Client: The target is a TetR/AcrR family transcriptional regulator from Actinomycetes: MTTSARYYRGESPEQRRAQRRAALLDAALDALTSGGWERVTVRGVCAKAKLNDRYFHENFRDRDELLLAVLDEVTAECTRVVVEALEGTSQDVRLRVRAVVEAGIAFLEEDPRRGRLLVESQATEVLRERRSATIRMLATIAADQTRELLGDQAPPAQDAELLGLTLVGGAFEVFTMWIRGDLPVTREHLASFLVALLLTNTDLAAALDRETQALGEVR

The starting nanobody is: EVQLVESGGGLVQPGGSLRLSCAASGRRAILPGRAWYRQAPGKGRELVAGIIWFDETLYADSVKGRFTISRDNAKNTLYLQMNSLRPEDTAVYYCAAYRGGLGYYRFYNPAGIKYWGQGTLVTVSS

Predicted structure:
């Protein structure tokens, strides 16, 4: 009881505000599963979060800002989980690639609302630019992780960035289609394909040199 | 495997300024989530400033308008410019880096932070 009394310290006003914000984000995710973006309202989100409407405006100007924040928070958490999986794996490149792919798929499976958000990010004008910005940021992170993984054998920075954009952009599209049911593959097949794709691209610098040589031999 | 090293702390008069630096070394990785926390003697660690997803900056209410967080990705270094310092700013200042990124919630509710610096002491007194 004395330990419980000392543990019961007041949270800071900032921490309480952040908790209310998180509740609003969680309520927005619920609303997306109920009817998509068009059904998200300030009043509805506050009711789901069991918060007075004034607490919405302490965090957000409008519902568009709320939805952008939902995408940002989910993306940040996904990136954390994937990087954690990469850091906790052996030095074997195959095992690292498998861990990353499995962590990404598991993240979507852990909370189905995350998949709905991914679909909504493609369909909703408000999120379209943010989806593109997210892909570019994740591609930059992927390029940095590739340099970390491959060291001196990494492709030049420009090619690593192009590879990151291609793979992250492709993954976003493939996962979106898969969640919608437009891609009739099993989870296991999808995971294995992505692992194989990533491993095939480890020799990118050599493949680019071969292609450049072929073009330069025009007679 | 990321190591964070703070510098720039010291003794300063009320109303003065200091600039803290936090160099990240070890493995080269962009750390999109970076933050400063502080701990005054006999108190818990509290948030000061953070750079979250998409380079949005957040500040504790107590430091807004006085402190500025920034970073130089080429040098892998985080900065905290502290102006108009007050005695209540006296604390050990820690930098932190978050795995893969820093969201709004985790900035205010730091759990499982893996990468902390050793801290640098800032003392504000006459």
């Amino acid at each position: 009881m004395t330990t419980s009394a000392r543990y019961y310290r007041g949270e800071s006003p900032e921490q309480r505000r952040a908790q209310r914000r998180a509740a609003l984000l969680d309520a927005a995710l619920d609303a997306l599963t109920s009817g998509g973006w068009e059904r998200v309202t300030v009043r509805g989100v506050c009711a789901k979060a069991k918060l007075n409407d004034r607490y919405f405006h302490e965090n957000f100007r409008d519902r568009d800002e709320l939805l952008l924040a939902v995408l940002d928070e989910v993306t940040a958490e996904c990136t954390r989980v994937v990087v954690e999986a990469l850091e906790g794996t052996s030095q074997d490149v195959r095992l690292r690639v498998r861990a990353v792919v499995e962590a990404g798929i598991a993240f979507l499976e852990e909370d189905p609302r995350r998949g709905r958000l991914l679909v909504e990010s493609q369909a909703t004008e408000v999120l379209r630019e943010r989806r593109s910005a997210t892909i570019r940021m994740l591609a930059t992170i992927a390029a940095d992780q590739t340099r970390e993984l491959l060291g001196d054998q990494a492709p030049p920075a420009q090619d690593a960035e192009l590879l990151g954009l291609t793979l992250v952009g492709g993954a976003f599209e493939v996962f979106t289609m898969w969640i919608r049911g437009d891609l009739p593959v099993t989870r296991e097949h999808l995971a294995s394909f992505l692992v194989a794709l990533l491993l095939t691209n480890t020799d990118l610098a050599a493949a680019l040199d071969r292609e450049t040589q072929a073009l330069g031999e025009v007679r | 495997e990321v190591q964070l090293v703070e510098s720039g702390g010291g003794l300063v008069q009320p109303g003065g300024s200091l600039r803290l630096s936090c160099a990240a070394s070890g493995r080269r990785a962009i750390l999109p989530g970076r933050a400063w926390y502080r701990q005054a003697p006999g108190k818990g660690r509290e948030l000061v400033a953070g750079i979250i997803w998409f380079d949005e900056t957040l500040y504790a209410d107590s430091v807004k308008g006085r402190f500025t967080i920034s970073r130089d990705n080429a040098k892998n270094t985080l900065y905290l410019q502290m102006n108009s310092l007050r005695p209540e700013d006296t604390a050990v200042y820690y930098c932190a880096a978050y795995r893969g990124g820093l969201g709004y919630y985790r900035f205010y509710n730091p759990a499982g932070i893996k990468y902390w610096g050793q801290g640098t002491l800032v003392t504000v007194s006459s």

Consultant: Every structure and outcome we discuss is a computed prediction, with no measurement behind it.

Client: Numbering each chain sequentially, what does Arg28Ser + Tyr104Glu do to the binder?

Consultant: It gives a large predicted loss. Originally, Arg28 in CDR1 forms a salt bridge with target Asp144, while Tyr104 in CDR3 rests against target Ala18 and Arg21 and makes a backbone hydrogen bond to Glu73. The variant has no reliable placement, so lost charge pairing and aromatic packing are only plausible causes.

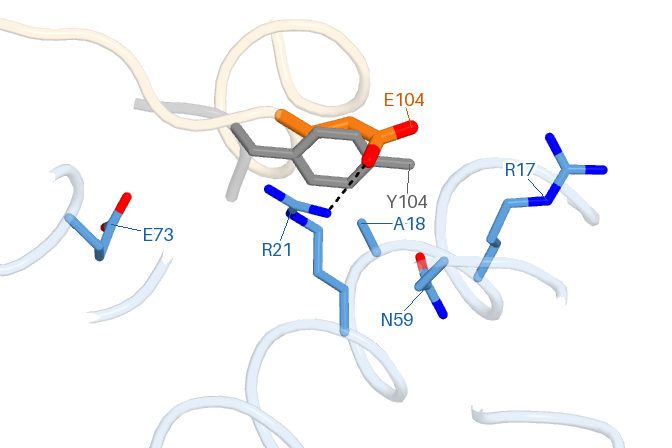
Tyr104Glu near target Ala18, Arg21 and Glu73, with the old side chain gray, the new orange and target residues blue. These views use one predicted model apiece and draw its polar contacts as dashes; a bond that most other predictions lack is treated as absent in the text.

Client: What about Tyr98Asn + Gly103Ser?

Consultant: The modelled interaction gets stronger, making this the incumbent. In CDR3, Gly103 only grazes target Glu73 and Ala76, whereas serine hydrogen-bonds to Glu73. Position 98 goes from no stable contact to brushing target Arg80. A small hydroxyl plausibly suits the acidic surface, though neither change is isolated.

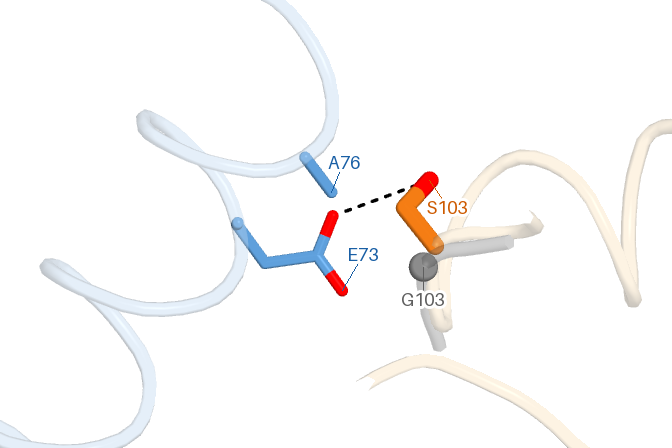
Gly103Ser beside target Glu73 and Ala76.

Client: On that background, how does Arg27Ser + Tyr104Asp fare?

Consultant: It is expected to reduce affinity sharply. Arg27 in CDR1 only skims target Glu148 and Leu149, while Tyr104 lies against target Ala18 and Arg21. No dependable pose emerges. Replacing the ring with an acid near target Glu73 may be costly, but both changes could contribute.

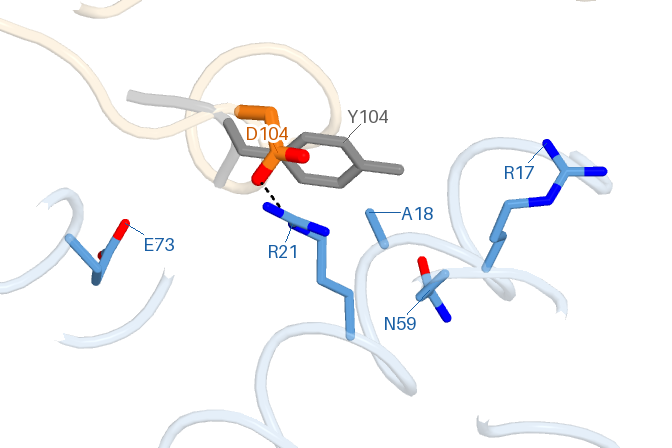
Tyr104Asp near target Ala18, Arg21 and Glu73.

Client: And Arg28Tyr?

Consultant: That is predicted to be neutral, so the incumbent stays. Both side chains lean on target Glu148. Tyrosine loses a backbone hydrogen bond there, but hydrogen-bonds to target Arg96, where arginine brings like charges together. These effects may cancel.

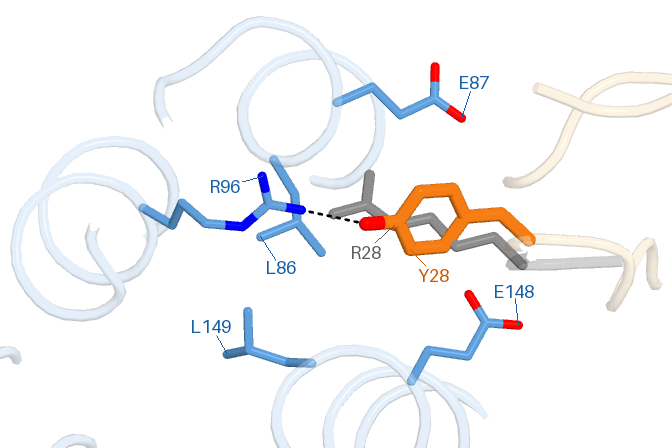
Arg28Tyr among target Glu87, Arg96 and Glu148.

Client: What happens with Ala29Leu?

Consultant: There is a predicted gain, and leucine is carried forward. This CDR1 position loses its backbone hydrogen bond to target Glu148, and leucine finds no lasting partner. However, the binder shifts, bringing its Ile30 against target Val83 and Gln145, and its Leu31 against target Ile141. The benefit may therefore come through the neighbors.

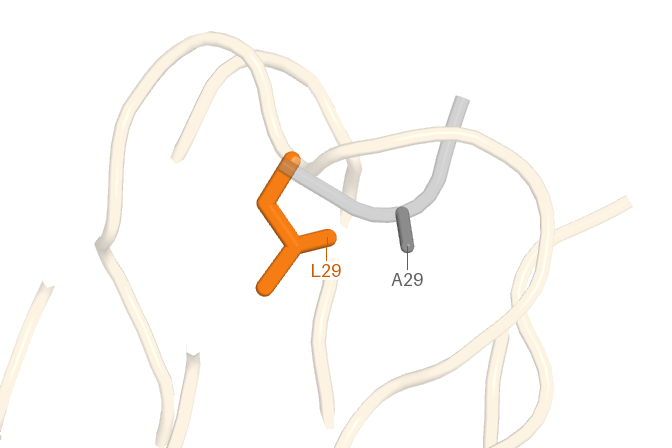
Ala29Leu, with the old binder overlaid on the new pose and no target residue near enough to draw.

Client: How about Thr57Ile + Asn98Gly?

Consultant: The pair is predicted to be beneficial and joins the incumbent. Neither position 57 in CDR2 nor 98 in CDR3 steadily touches the target, before or after. The pose moves: binder Arg99 settles against target Val83 and Glu84, while binder Lys114 loses its salt bridge to target Glu87. Glycine might let the loop relax, but the contacts cannot assign credit.

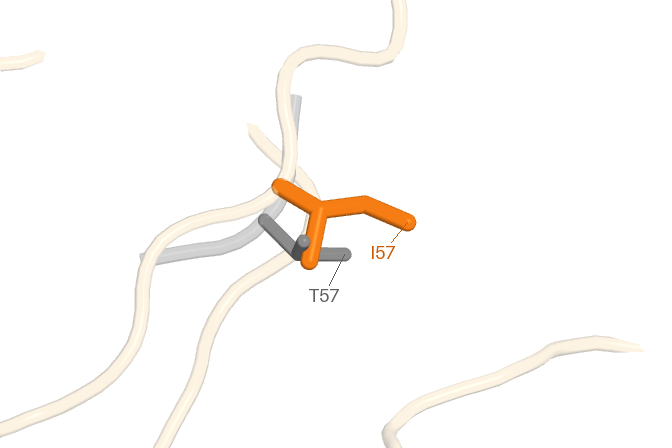
Thr57Ile, with no target residue close enough to show.

Client: What does Ser103His do?

Consultant: The modelled interaction gets much weaker. Serine hydrogen-bonds to target Glu73 and Glu77 in the incumbent. Histidine presses against target Glu73 and Ala76 without either bond, and the binder shifts. The ring seems too bulky to reproduce serine's geometry.

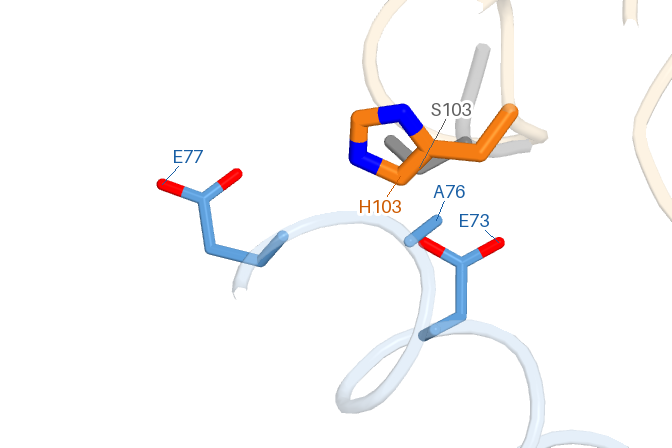
Ser103His beside target Glu73, Ala76 and Glu77.

Client: And Trp53Asn + Tyr104Ile?

Consultant: Together they are predicted to be strongly deleterious. Trp53 in CDR2 covers a broad target patch that includes Ala76, Thr79, Met137, Leu138 and Ile141. Small, polar asparagine probably cannot fill it, and isoleucine may fit target Ala18 and Arg21 less well than tyrosine. With no trustworthy pose and two changes, the blame stays unassigned.

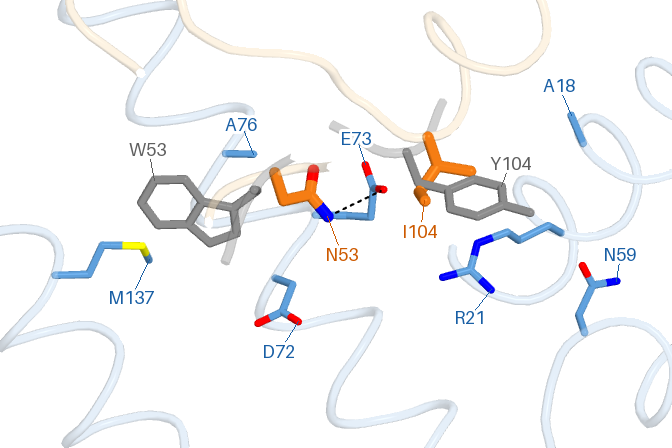
Trp53Asn + Tyr104Ile with target Ala18, Arg21, Ala76 and Met137.

Client: What about Arg28Ser alone?

Consultant: It is predicted to be harmful. Arginine lies along target Glu148, which serine scarcely reaches, suggesting that length helps. Binder Gly101 also loses its backbone hydrogen bond to target Thr79.

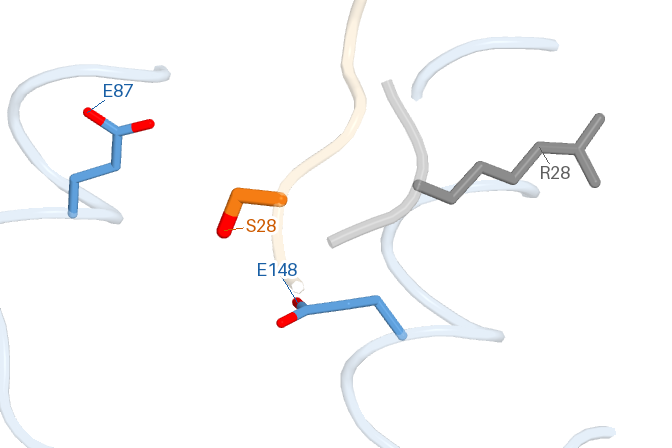
Arg28Ser near target Glu87 and Glu148, with the old binder overlaid on the new pose.

Client: How does Leu102Lys + Ser103Arg compare?

Consultant: A large predicted loss follows. In the incumbent's CDR3, Leu102 just brushes target Ala76, and Ser103 bonds to target Glu73 and Glu77. The variant cannot be placed with confidence. Positive charges might seem suited to those glutamates, but long side chains may not fit here.

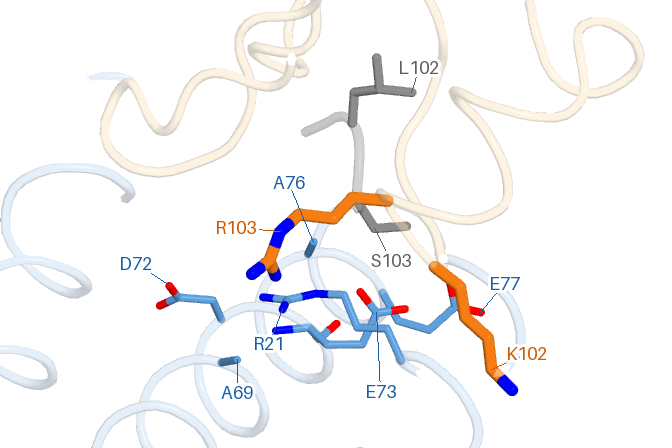
Leu102Lys + Ser103Arg near target Glu73, Ala76 and Glu77.

Client: What of Arg27Asn + Arg28Lys?

Consultant: This variant is expected to reduce affinity. Position 27 goes from no stable contact to grazing target Glu87 and Gln145, while lysine retains little of Arg28's contact with target Glu148. The pose shifts, and the bond from binder Gly101 to target Thr79 disappears. Charge alone at 28 may be insufficient, although the other change clouds that reading.

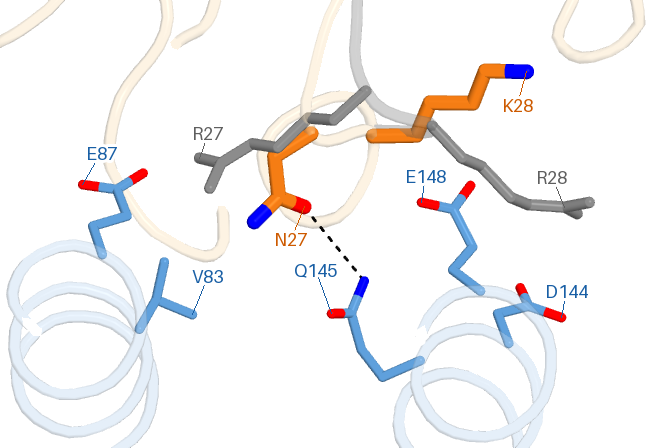
Arg27Asn + Arg28Lys near target Glu87, Gln145 and Glu148.

Client: And Arg28Thr + Tyr104Ile?

Consultant: The modelled interaction weakens greatly. The changes remove the arginine lying on target Glu148 and the ring lying on target Ala18 and Arg21, and no convincing pose remains. Branched isoleucine may be a poor substitute for a flat aromatic surface.

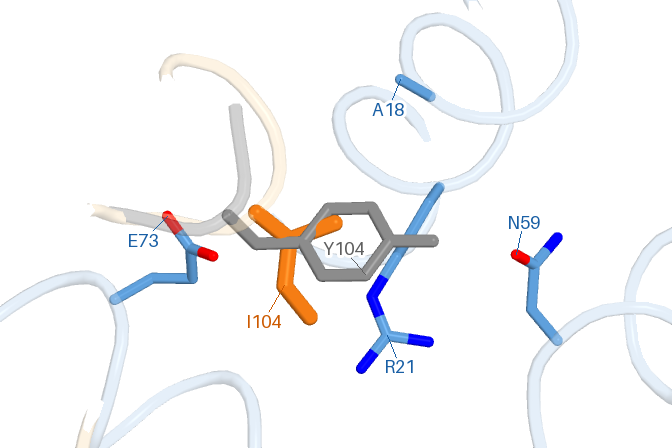
Tyr104Ile near target Ala18, Arg21 and Glu73.

Client: What does Arg28Thr do by itself?

Consultant: It brings a predicted loss, though a smaller one than the pair. Threonine fails to hold arginine's contact with target Glu148, perhaps for lack of reach. The comparison suggests that Tyr104Ile adds damage of its own.

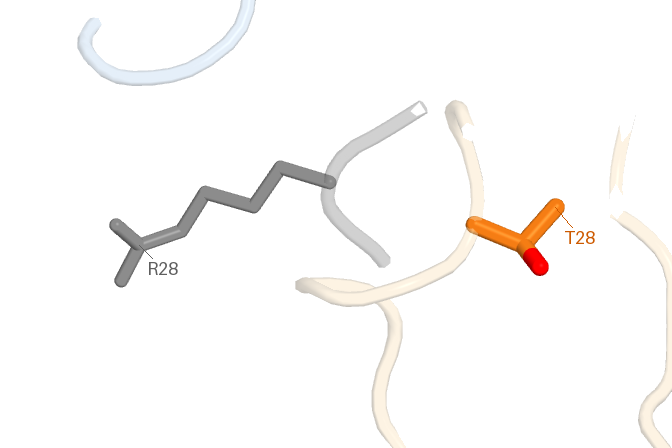
Arg28Thr, with the old binder overlaid on the new pose and no target residue within drawing range.

Client: How about Arg106Gly?

Consultant: It is predicted to be harmless but no better, so the incumbent keeps arginine. This CDR3 residue forms a salt bridge with target Glu77 while sitting against the like-charged target Arg80. Glycine gives up both, possibly trading lost attraction for relief from repulsion.

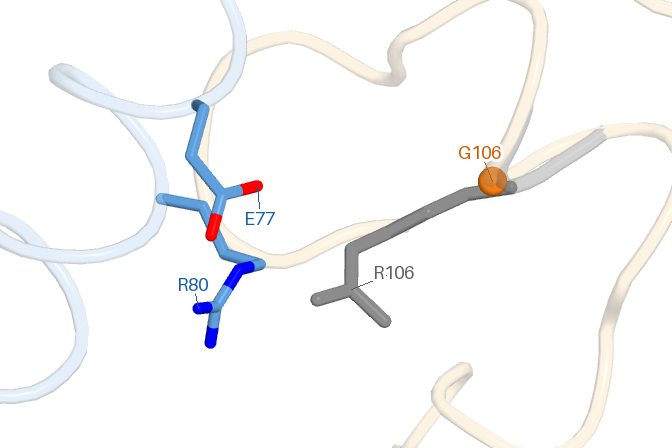
Arg106Gly beside target Glu77 and Arg80.

Client: And Arg99Met + Ser103Asn?

Consultant: Affinity is expected to fall steeply. Arg99 in CDR3 rests on target Val83 and forms salt bridges with Glu84 and Glu87; methionine keeps no steady contact. Asparagine merely skims target Glu73 and Glu77, where serine makes hydrogen bonds, and the pose shifts. Either set of lost polar contacts could be responsible.

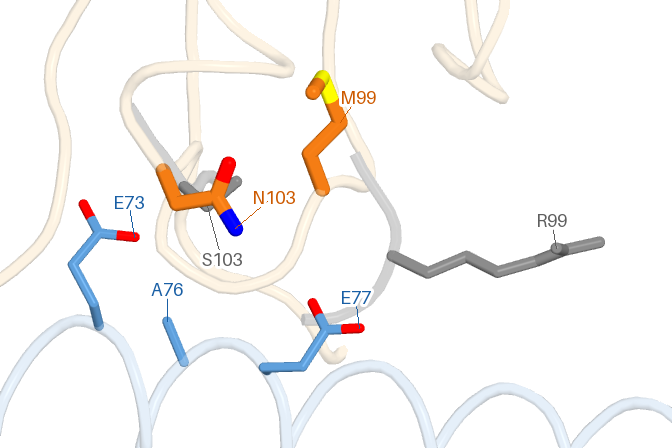
Arg99Met + Ser103Asn with target Glu73, Ala76 and Glu77, the old binder overlaid on the new pose.

Client: Which design ranks highest overall?

Consultant: The incumbent with Ala29Leu + Thr57Ile + Tyr98Gly + Gly103Ser, which shows a large predicted gain over the start and a confidently modelled interface.

Its sequence is: EVQLVESGGGLVQPGGSLRLSCAASGRRLILPGRAWYRQAPGKGRELVAGIIWFDEILYADSVKGRFTISRDNAKNTLYLQMNSLRPEDTAVYYCAAGRGGLSYYRFYNPAGIKYWGQGTLVTVSS

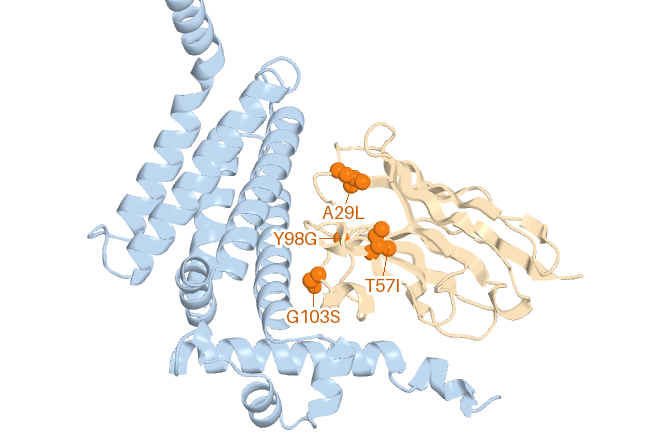
The whole final complex, with the target pale blue, the binder pale orange and side chains that differ from the start as orange spheres.

Client: What does this target want from a binder?

Consultant: The predictions favor aromatic packing on its helices and well-fitted partners for its glutamates. Binder Trp53 and Phe54 cover the patch around target Met137, while binder Tyr104, Tyr105 and Tyr108 line the helix bearing target Ala18 and Ala22. Among these, the case for a ring is clearest at 104; Trp53 changes only in a pair, and the others are never varied.

They also favor a small hydrogen-bond donor, serine, at binder position 103, facing target Glu73 and Glu77, and probably arginine at 99, facing target Glu84 and Glu87. Binder position 28 does best with arginine or tyrosine against target Glu148. The binder's Leu29 and its Ile57 and Gly98 pair seem to help indirectly, while Arg106 appears dispensable.

The predictions argue against short side chains at 28, bulkier ones at 103, acids or isoleucine at 104, and adding positive charge simply because the surface is acidic.